# Recognizing a mixed polar and nonpolar surface on a TonB-dependent receptor plug domain

A surface that mixes nonpolar side chains, charges of both signs and exposed backbone poses a problem of balance. A binder must cover the nonpolar parts while compensating the polar groups it strips of water. The target here, a bacterial TonB-dependent receptor plug domain-containing protein, presents such a surface to a helical minibinder of 88 residues. All structures and binding effects described here are computed predictions, not measurements.

Target sequence: MITAEEIQSIQAATAFDAVQRLRPEFLRRGRVNVRDDTQALPVVYVDDVRYGGVDELKGIRASQVISIRYLNGADATTRYGTGHTGGALLVTTSASSTQGVESGPIRD

Starting binder: DRELRRLVRELARVMRPGGSARTIRSLARAIFRAKRGDSEEKRFVLRLLRRALDRFLAEMPDGSSGDKRRVKRRLRRLYRRIERELLQ

Modelled complex:
Amino acid sequence: MITAEEIQSIQAATAFDAVQRLRPEFLRRGRVNVRDDTQALPVVYVDDVRYGGVDELKGIRASQVISIRYLNGADATTRYGTGHTGGALLVTTSASSTQGVESGPIRD
Amino acid sequence: DRELRRLVRELARVMRPGGSARTIRSLARAIFRAKRGDSEEKRFVLRLLRRALDRFLAEMPDGSSGDKRRVKRRLRRLYRRIERELLQ
């Protein structure tokens, strides 16, 4: 898991920069079939929204990131279903965090 | 604030068939938090919403020729109104 503290310590600009510099193994292809190389890379989720492939991390400002967690292919498949043989990268941002200023449910 | 809550409730209602409750709740939290955020946080949340709507529509079964188009138009209107509420 990559933490906000680690990201700040390297002054990363984007989530991609943070992963590449702190955990480059997350961007590496896992074990692959000959025909399925692109499926060996993780699928990116941002605040539980399927965001896309690893290149989409370049559009996420590092200062918004609370954590980046890797799920291996088995755990990602259990959580999200098929198509996750390369695992998943779970990006949690301050935008939808339950920590901080969001201290209670919003009521009508 | 009242208008944004109404728009988010309608968004959740439209997405509930076939949508993930966890994803819808995450979007709602992000939208309400972005109301107090800077312009970059607002734009990020609008991108997140756009990605979620595009995926929902792509996964929606193609029924009669009118159903998916009607939902797409309704979601596009909701997106623009939420965008207006966040950027004002």
């Amino acid at each position: 898991m990559i933490t906000a503290e680690e990201i700040q310590s390297i002054q990363a600009a984007t989530a991609f920069d943070a992963v590449q510099r702190l955990r480059p193994e997350f961007l590496r292809r896992g074990r692959v079939n000959v025909r399925d190389d692109t499926q060996a890379l993780p699928v990116v989720y941002v605040d539980d929204v399927r965001y896309g492939g690893v290149d989409e991390l370049k559009g996420i400002r590092a200062s918004q990131v609370i954590s980046i967690r890797y799920l291996n292919g088995a755990d990602a498949t259990t959580r999200y279903g098929t198509g996750h043989t390369g695992g998943a990268l779970l990006v949690t941002t301050s935008a939808s965090s339950t920590q901080g200023v969001e201290s209670g449910p919003i009521r009508d | 604030d009242r208008e944004l809550r109404r728009l988010v409730r309608e968004l959740a209602r439209v997405m509930r068939p076939g949508g993930s409750a966890r994803t819808i709740r995450s979007l709602a939290r992000a939208i309400f938090r972005a109301k107090r955020g800077d312009s970059e946080e607002k734009r990020f949340v609008l991108r997140l919403l756009r990605r979620a709507l595009d995926r929902f529509l792509a996964e929606m079964p193609d029924g009669s020729s009118g159903d998916k188009r009607r939902v797409k138009r309704r979601l596009r209107r909701l997106y623009r109104r939420i965008e207006r509420e966040l950027l004002q």

Each design makes one substitution in the parent, the best design so far.

## Helix 2 and the target loops

The first design makes Thr23Tyr in the binder's second helix, where threonine hydrogen-bonds to the backbone of target Asp48. With this substitution present, the binder's hold is predicted to loosen greatly. No reliable bound arrangement emerges. A large ring probably cannot reproduce the close approach of threonine's hydroxyl, and the parent stands.

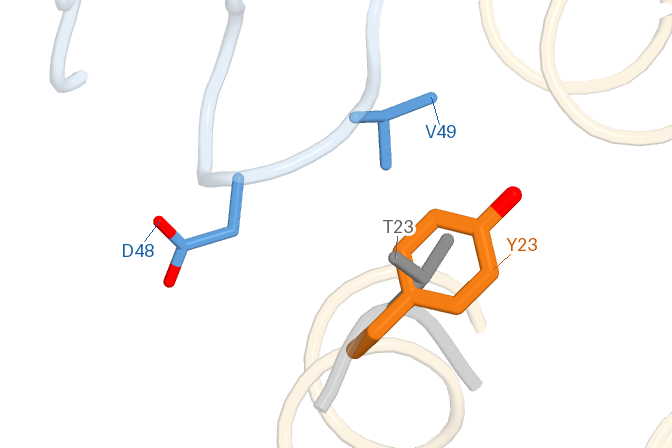
Thr23Tyr beside target Asp48 and Val49, with the old side chain gray, the new one orange and target residues blue. The close-ups each come from a single predicted structure, whose polar contacts are dashed; the discussion ignores those that don't recur across predictions.

Leu27Ile alters a binder residue that only grazes target Val49. In silico, it should leave affinity about the same. Isoleucine rests more fully against Val49, but the added contact brings no evident advantage, and leucine stays.

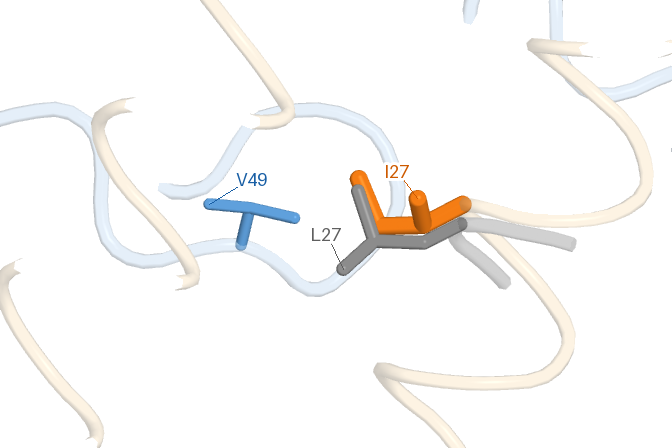
Leu27Ile beside target Val49.

Binder Arg33 hydrogen-bonds to the backbone of target Ser94 and Ser97 and lies against Ser94 and Ala95. Scoring Arg33Leu suggests poorer predicted binding. The variant cannot be placed with confidence. Leucine may cover this loop less well than the longer, flat-ended arginine.

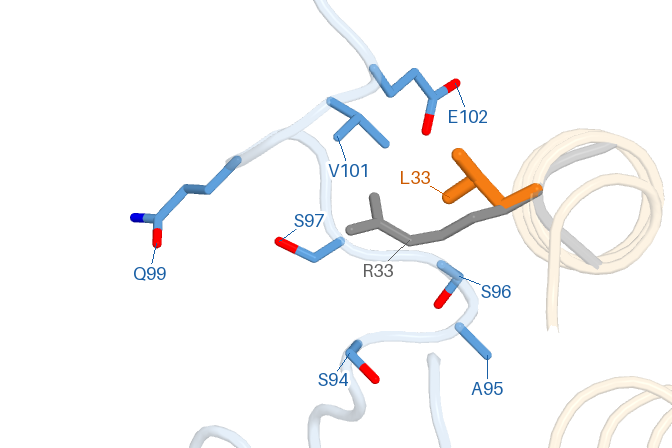
Arg33Leu, laid onto the parent's pose, near target Ser94, Ala95 and Ser97.

Arg33Tyr replaces the same loop-binding arginine with an aromatic residue. Provided tyrosine is present, the modelled grip holds about steady. The ring keeps the contact with target Ser94 and Ala95 without the backbone hydrogen bonds, which suggests that a broad side chain can compensate for them. The parent keeps arginine.

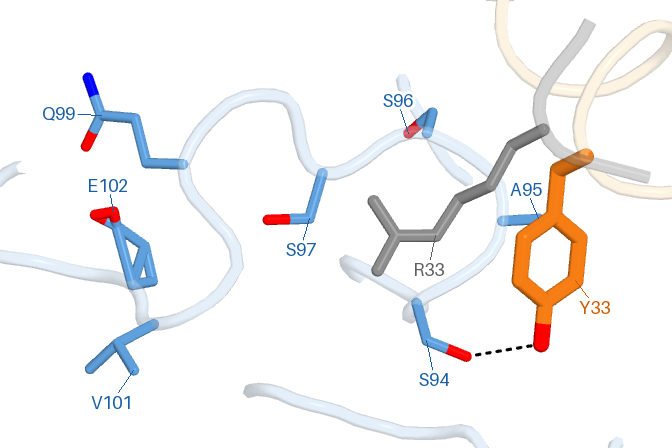
Arg33Tyr near target Ser94, Ala95 and Ser97.

## Around target Ala95 and Val49

Phe44Tyr adds a hydroxyl to a ring in the binder's third helix that rests on target Ala95. In silico, this should lower affinity sharply. The prediction settles on no dependable complex. The ring's surroundings may lack either room or a suitable partner for the hydroxyl.

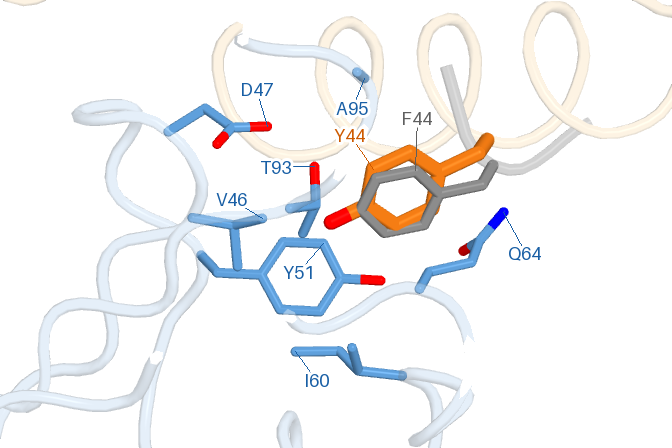
Phe44Tyr among target Val46, Gln64, Thr93 and Ala95.

Leu27Arg puts a positive charge where the binder's leucine brushes target Val49. Scoring predicts poorer binding. The new contacts are uncertain, but a long, charged group plausibly suits a nonpolar neighbor less well than leucine or isoleucine does.

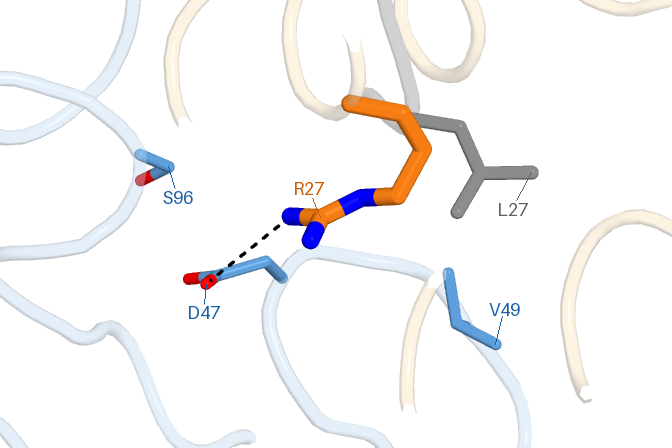
Leu27Arg near target Asp47, Val49 and Ser96.

Leu27Glu places the opposite charge at that light contact with Val49. With glutamate present, the hold is expected to loosen greatly, and again no trustworthy complex results. Since both charges fare badly, the cost of dehydrating them is a likely cause. Repulsion from target Asp47 and Asp48 may add to glutamate's penalty.

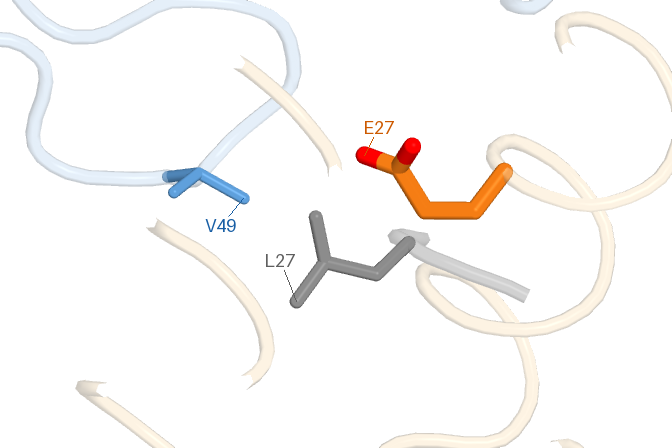
Leu27Glu beside target Val49.

Ser26Tyr enlarges a helix 2 residue that just reaches target Asp47 and Ser96. In silico, the substitution should lower affinity. Its bound geometry is unresolved, though crowding between the helix and the target loops is a reasonable inference. The starting design remains the parent.

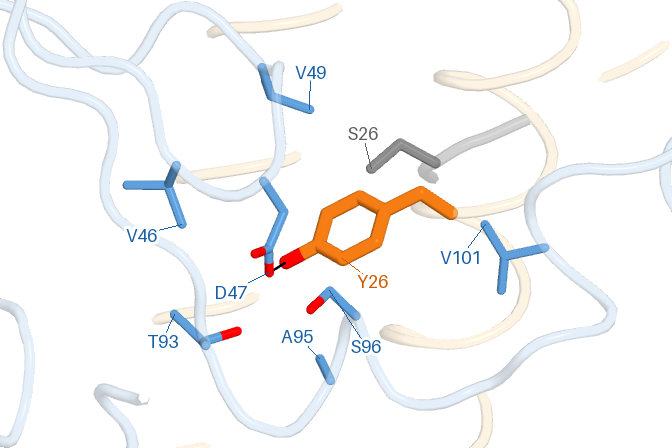
Ser26Tyr near target Asp47, Ala95 and Ser96.

## Target Tyr51 and the binder's first helix

Arg47Asp reverses a charge in binder helix 3, where arginine hydrogen-bonds to the backbone of target Gly59. Scoring suggests better predicted binding. The binder's new Asp47 hydrogen-bonds to target Tyr51 instead. That bond may help, as may the removal of positive charge from an arginine-rich helix. Arg47Asp is carried forward in the new parent.

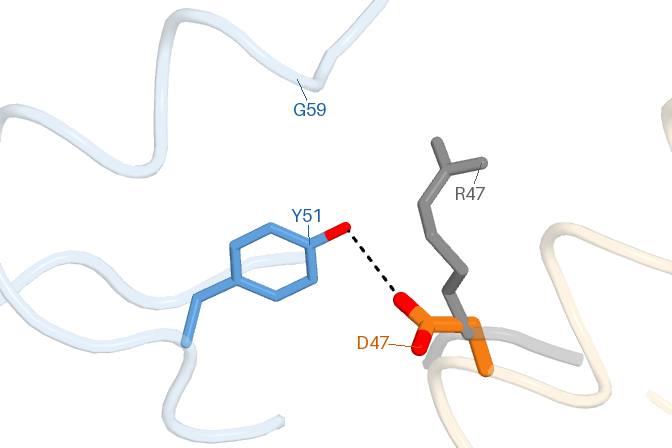
Arg47Asp with target Tyr51 and Gly59.

Arg5Lys changes a residue in binder helix 1 that has no persistent contact with the target. With lysine present, the computed hold stays about the same. Lysine also makes no lasting contact and preserves the charge, so little effect is reasonable. The substitution is not kept.

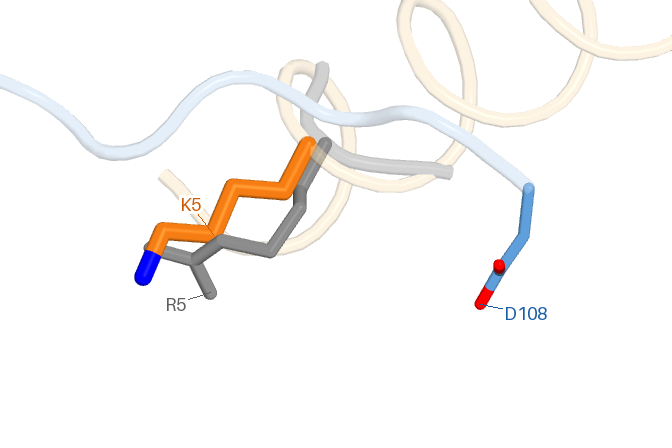
Arg5Lys with target Asp108.

## Along target Thr93 to Thr98

Phe44His alters the binder ring that, in the present parent, lies against target Gln64, Thr93 and Ala95. In silico, it should lower affinity. Histidine keeps the contact with Gln64 and hydrogen-bonds to target Asp47, but gives up Thr93 and Ala95. Elsewhere, binder Thr23 loses a hydrogen bond to target Asp48, and binder Arg29 leaves target Thr98. The new polar bond apparently does not repay these losses.

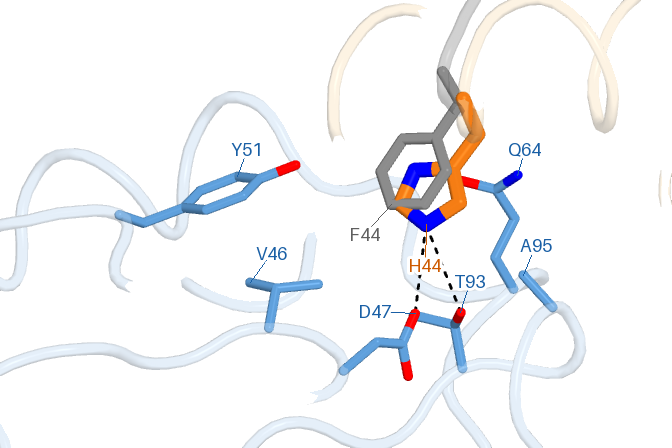
Phe44His among target Asp47, Gln64, Thr93 and Ala95.

Binder Arg29, in helix 2, hydrogen-bonds to the backbone of target Ser96 and lies along Ser96 and Thr98. Scoring Arg29Lys predicts poorer binding. Lysine merely skims target Ala95. Because the charge is unchanged, arginine's flat guanidinium group and its arrangement of hydrogen-bond donors are probably what matter.

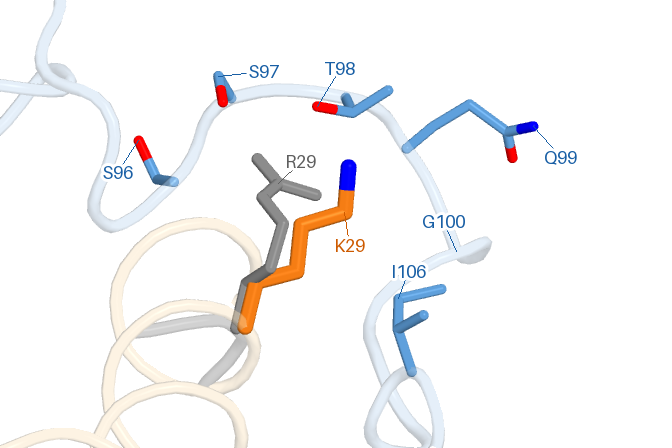
Arg29Lys near target Ser96, Ser97 and Thr98.

Arg29Asn exchanges the same arginine, with its contacts to Ser96 and Thr98, for a short amide. With asparagine present, the hold is predicted to loosen. It touches target Ser96 without the backbone bond or the reach to Thr98, and binder Ser26 loses its bond to the backbone of target Asp47. Polarity alone seems insufficient, and Arg29 stays.

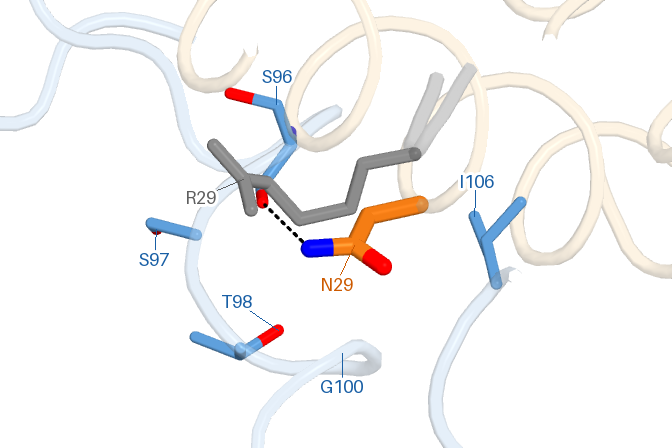
Arg29Asn near target Ser96, Ser97 and Thr98.

## Target Arg50 and the adjoining surface

Arg55Asn changes a helix 3 residue that lies against target Arg50, placing like charges close together. In silico, it should raise affinity substantially. Asparagine keeps the contact and hydrogen-bonds to both the backbone and the side chain of Arg50. Replacing repulsion with hydrogen bonding is the likely source of the gain, which comes even though binder Asp47 loses its bond to target Tyr51 and binder Arg51 loses its bond to that residue's backbone. Arg55Asn joins Arg47Asp in the parent.

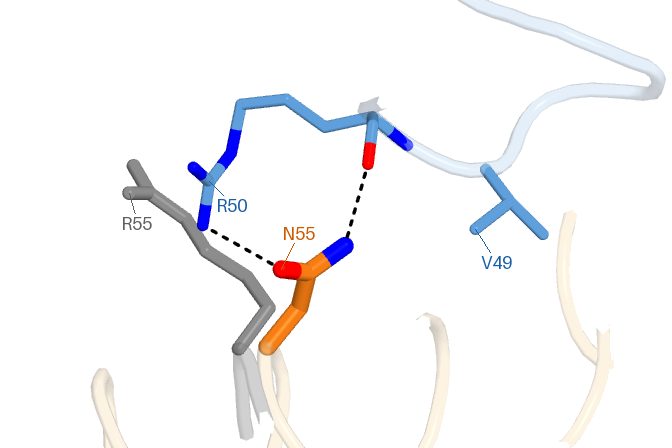
Arg55Asn with target Val49 and Arg50.

Binder Ala30, in helix 2, sits against target Ala95 and Ser96. Scoring Ala30Leu suggests essentially unchanged binding in the model. Leucine also reaches target Asp47, binder Arg33 gains contact with target Ser97, and binder Arg51 regains its bond to the Tyr51 backbone. However, target Asp48 loses its salt bridge with binder Arg22 and hydrogen bonds with binder Thr23. The gains and losses may cancel, and alanine is retained.

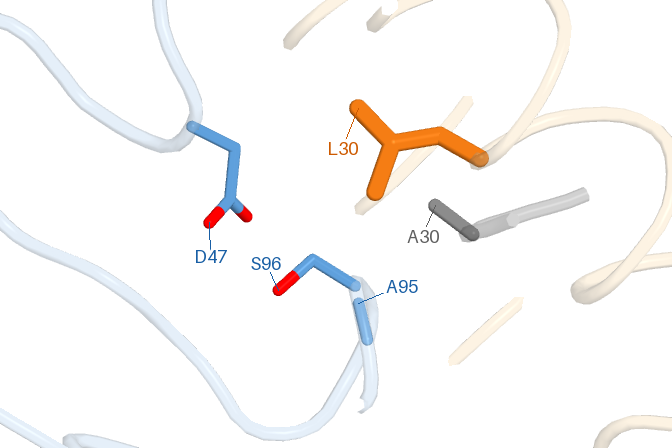
Ala30Leu beside target Asp47, Ala95 and Ser96.

Phe44Leu replaces the binder ring that now contacts target Val46, Gln64, Thr93 and Ala95. With leucine present, the modelled hold loosens. Leucine reaches only Gln64 and Thr93. Helix 3 gains hydrogen bonds to target Gln64 and Tyr51, while helix 2 loses its salt bridge to Asp48 and hydrogen bonds to Ser96. Together with the tyrosine and histidine results, this suggests that both the size and the nonpolar character of phenylalanine count.

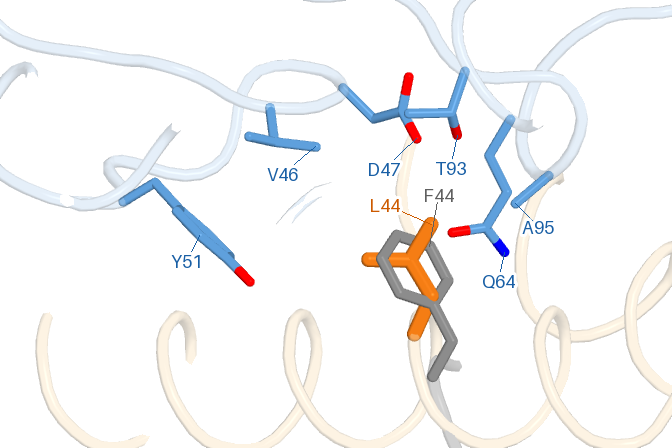
Phe44Leu among target Val46, Gln64, Thr93 and Ala95.

## Binder positions outside the contact surface

Leu49Ile changes a helix 3 residue with no sustained target contact. In silico, it should not appreciably alter affinity. Isoleucine likewise stays clear of the target. The salt bridge between binder Arg22 and target Asp48 disappears at no evident cost, hinting that it contributes little. The parent is unchanged.

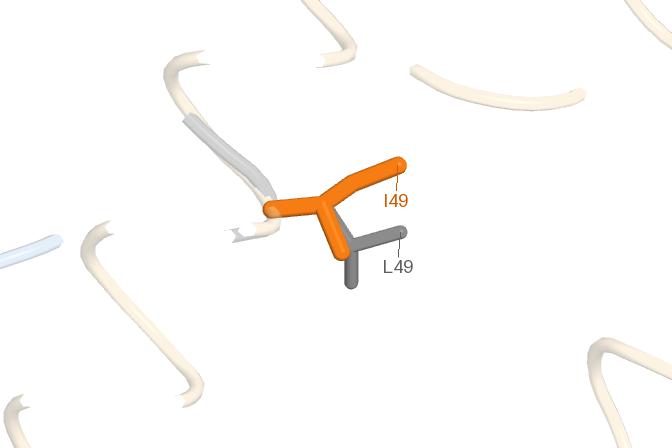
Leu49Ile in the binder, with no target residue near enough to draw.

Gly37Gln adds a side chain to a binder loop position that does not steadily touch the target. Scoring predicts about the same binding. Glutamine finds no lasting partner either. Binder Glu41 gains a salt bridge to target Arg61, while binder Arg33 loses its bond to the backbone of target Ser97, possibly an even exchange. Glycine stays.

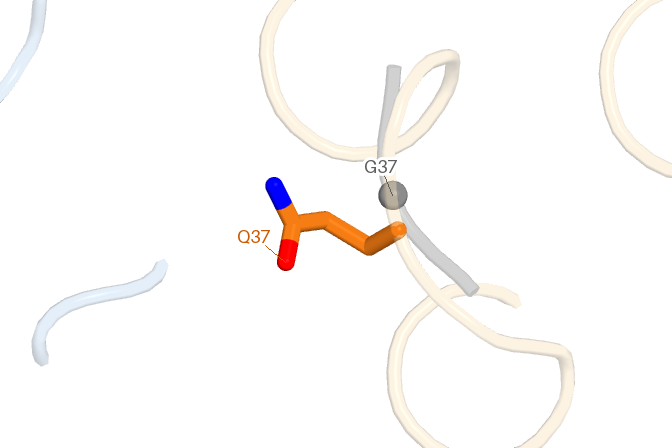
Gly37Gln in the binder, with no target residue near enough to draw.

## What the surface asks of a binder

The best design overall carries Arg47Asp and Arg55Asn. It is predicted to bind far better than the starting design, and its interface is modelled with confidence.

Final binder: DRELRRLVRELARVMRPGGSARTIRSLARAIFRAKRGDSEEKRFVLDLLRRALDNFLAEMPDGSSGDKRRVKRRLRRLYRRIERELLQ

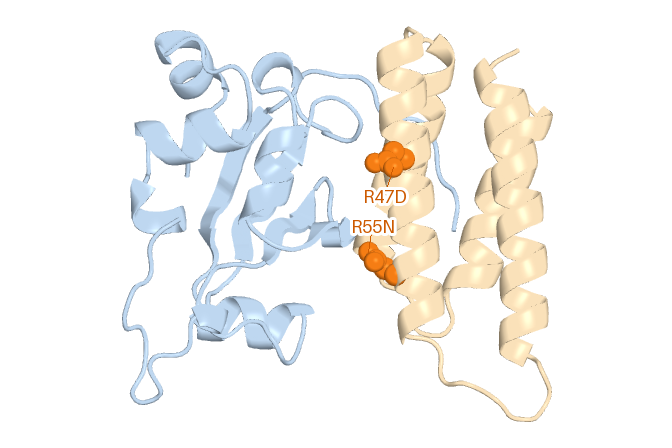
The whole final complex, with the target pale blue, the binder pale orange and the side chains from Arg47Asp and Arg55Asn as orange spheres.

The predictions favor a nonpolar center on binder helix 3. Phe44 spans target Val46, Gln64, Thr93 and Ala95, and is preferred to tyrosine, histidine and leucine. Binder Leu48 and Ala52 cover the area around target Val49, although neither is varied here.

Around that center, the predictions favor aspartate over arginine at binder position 47 and, more strongly, a neutral amide at position 55, facing target Arg50. Salt bridges, also untested, join binder Glu40, Arg51 and Glu59 to target Arg61, Glu56 and Arg50, respectively.

On helix 2, the favored residues are small hydrogen-bonding ones at positions 23 and 26, an aliphatic one at 27, and arginine at 29. Position 30 accepts alanine or leucine, and position 33 accepts arginine or tyrosine more readily than leucine. The features to avoid, on these predictions, are bulky rings at 23 and 26, either charge at 27, lysine or asparagine at 29, and a positive side chain set against target Arg50.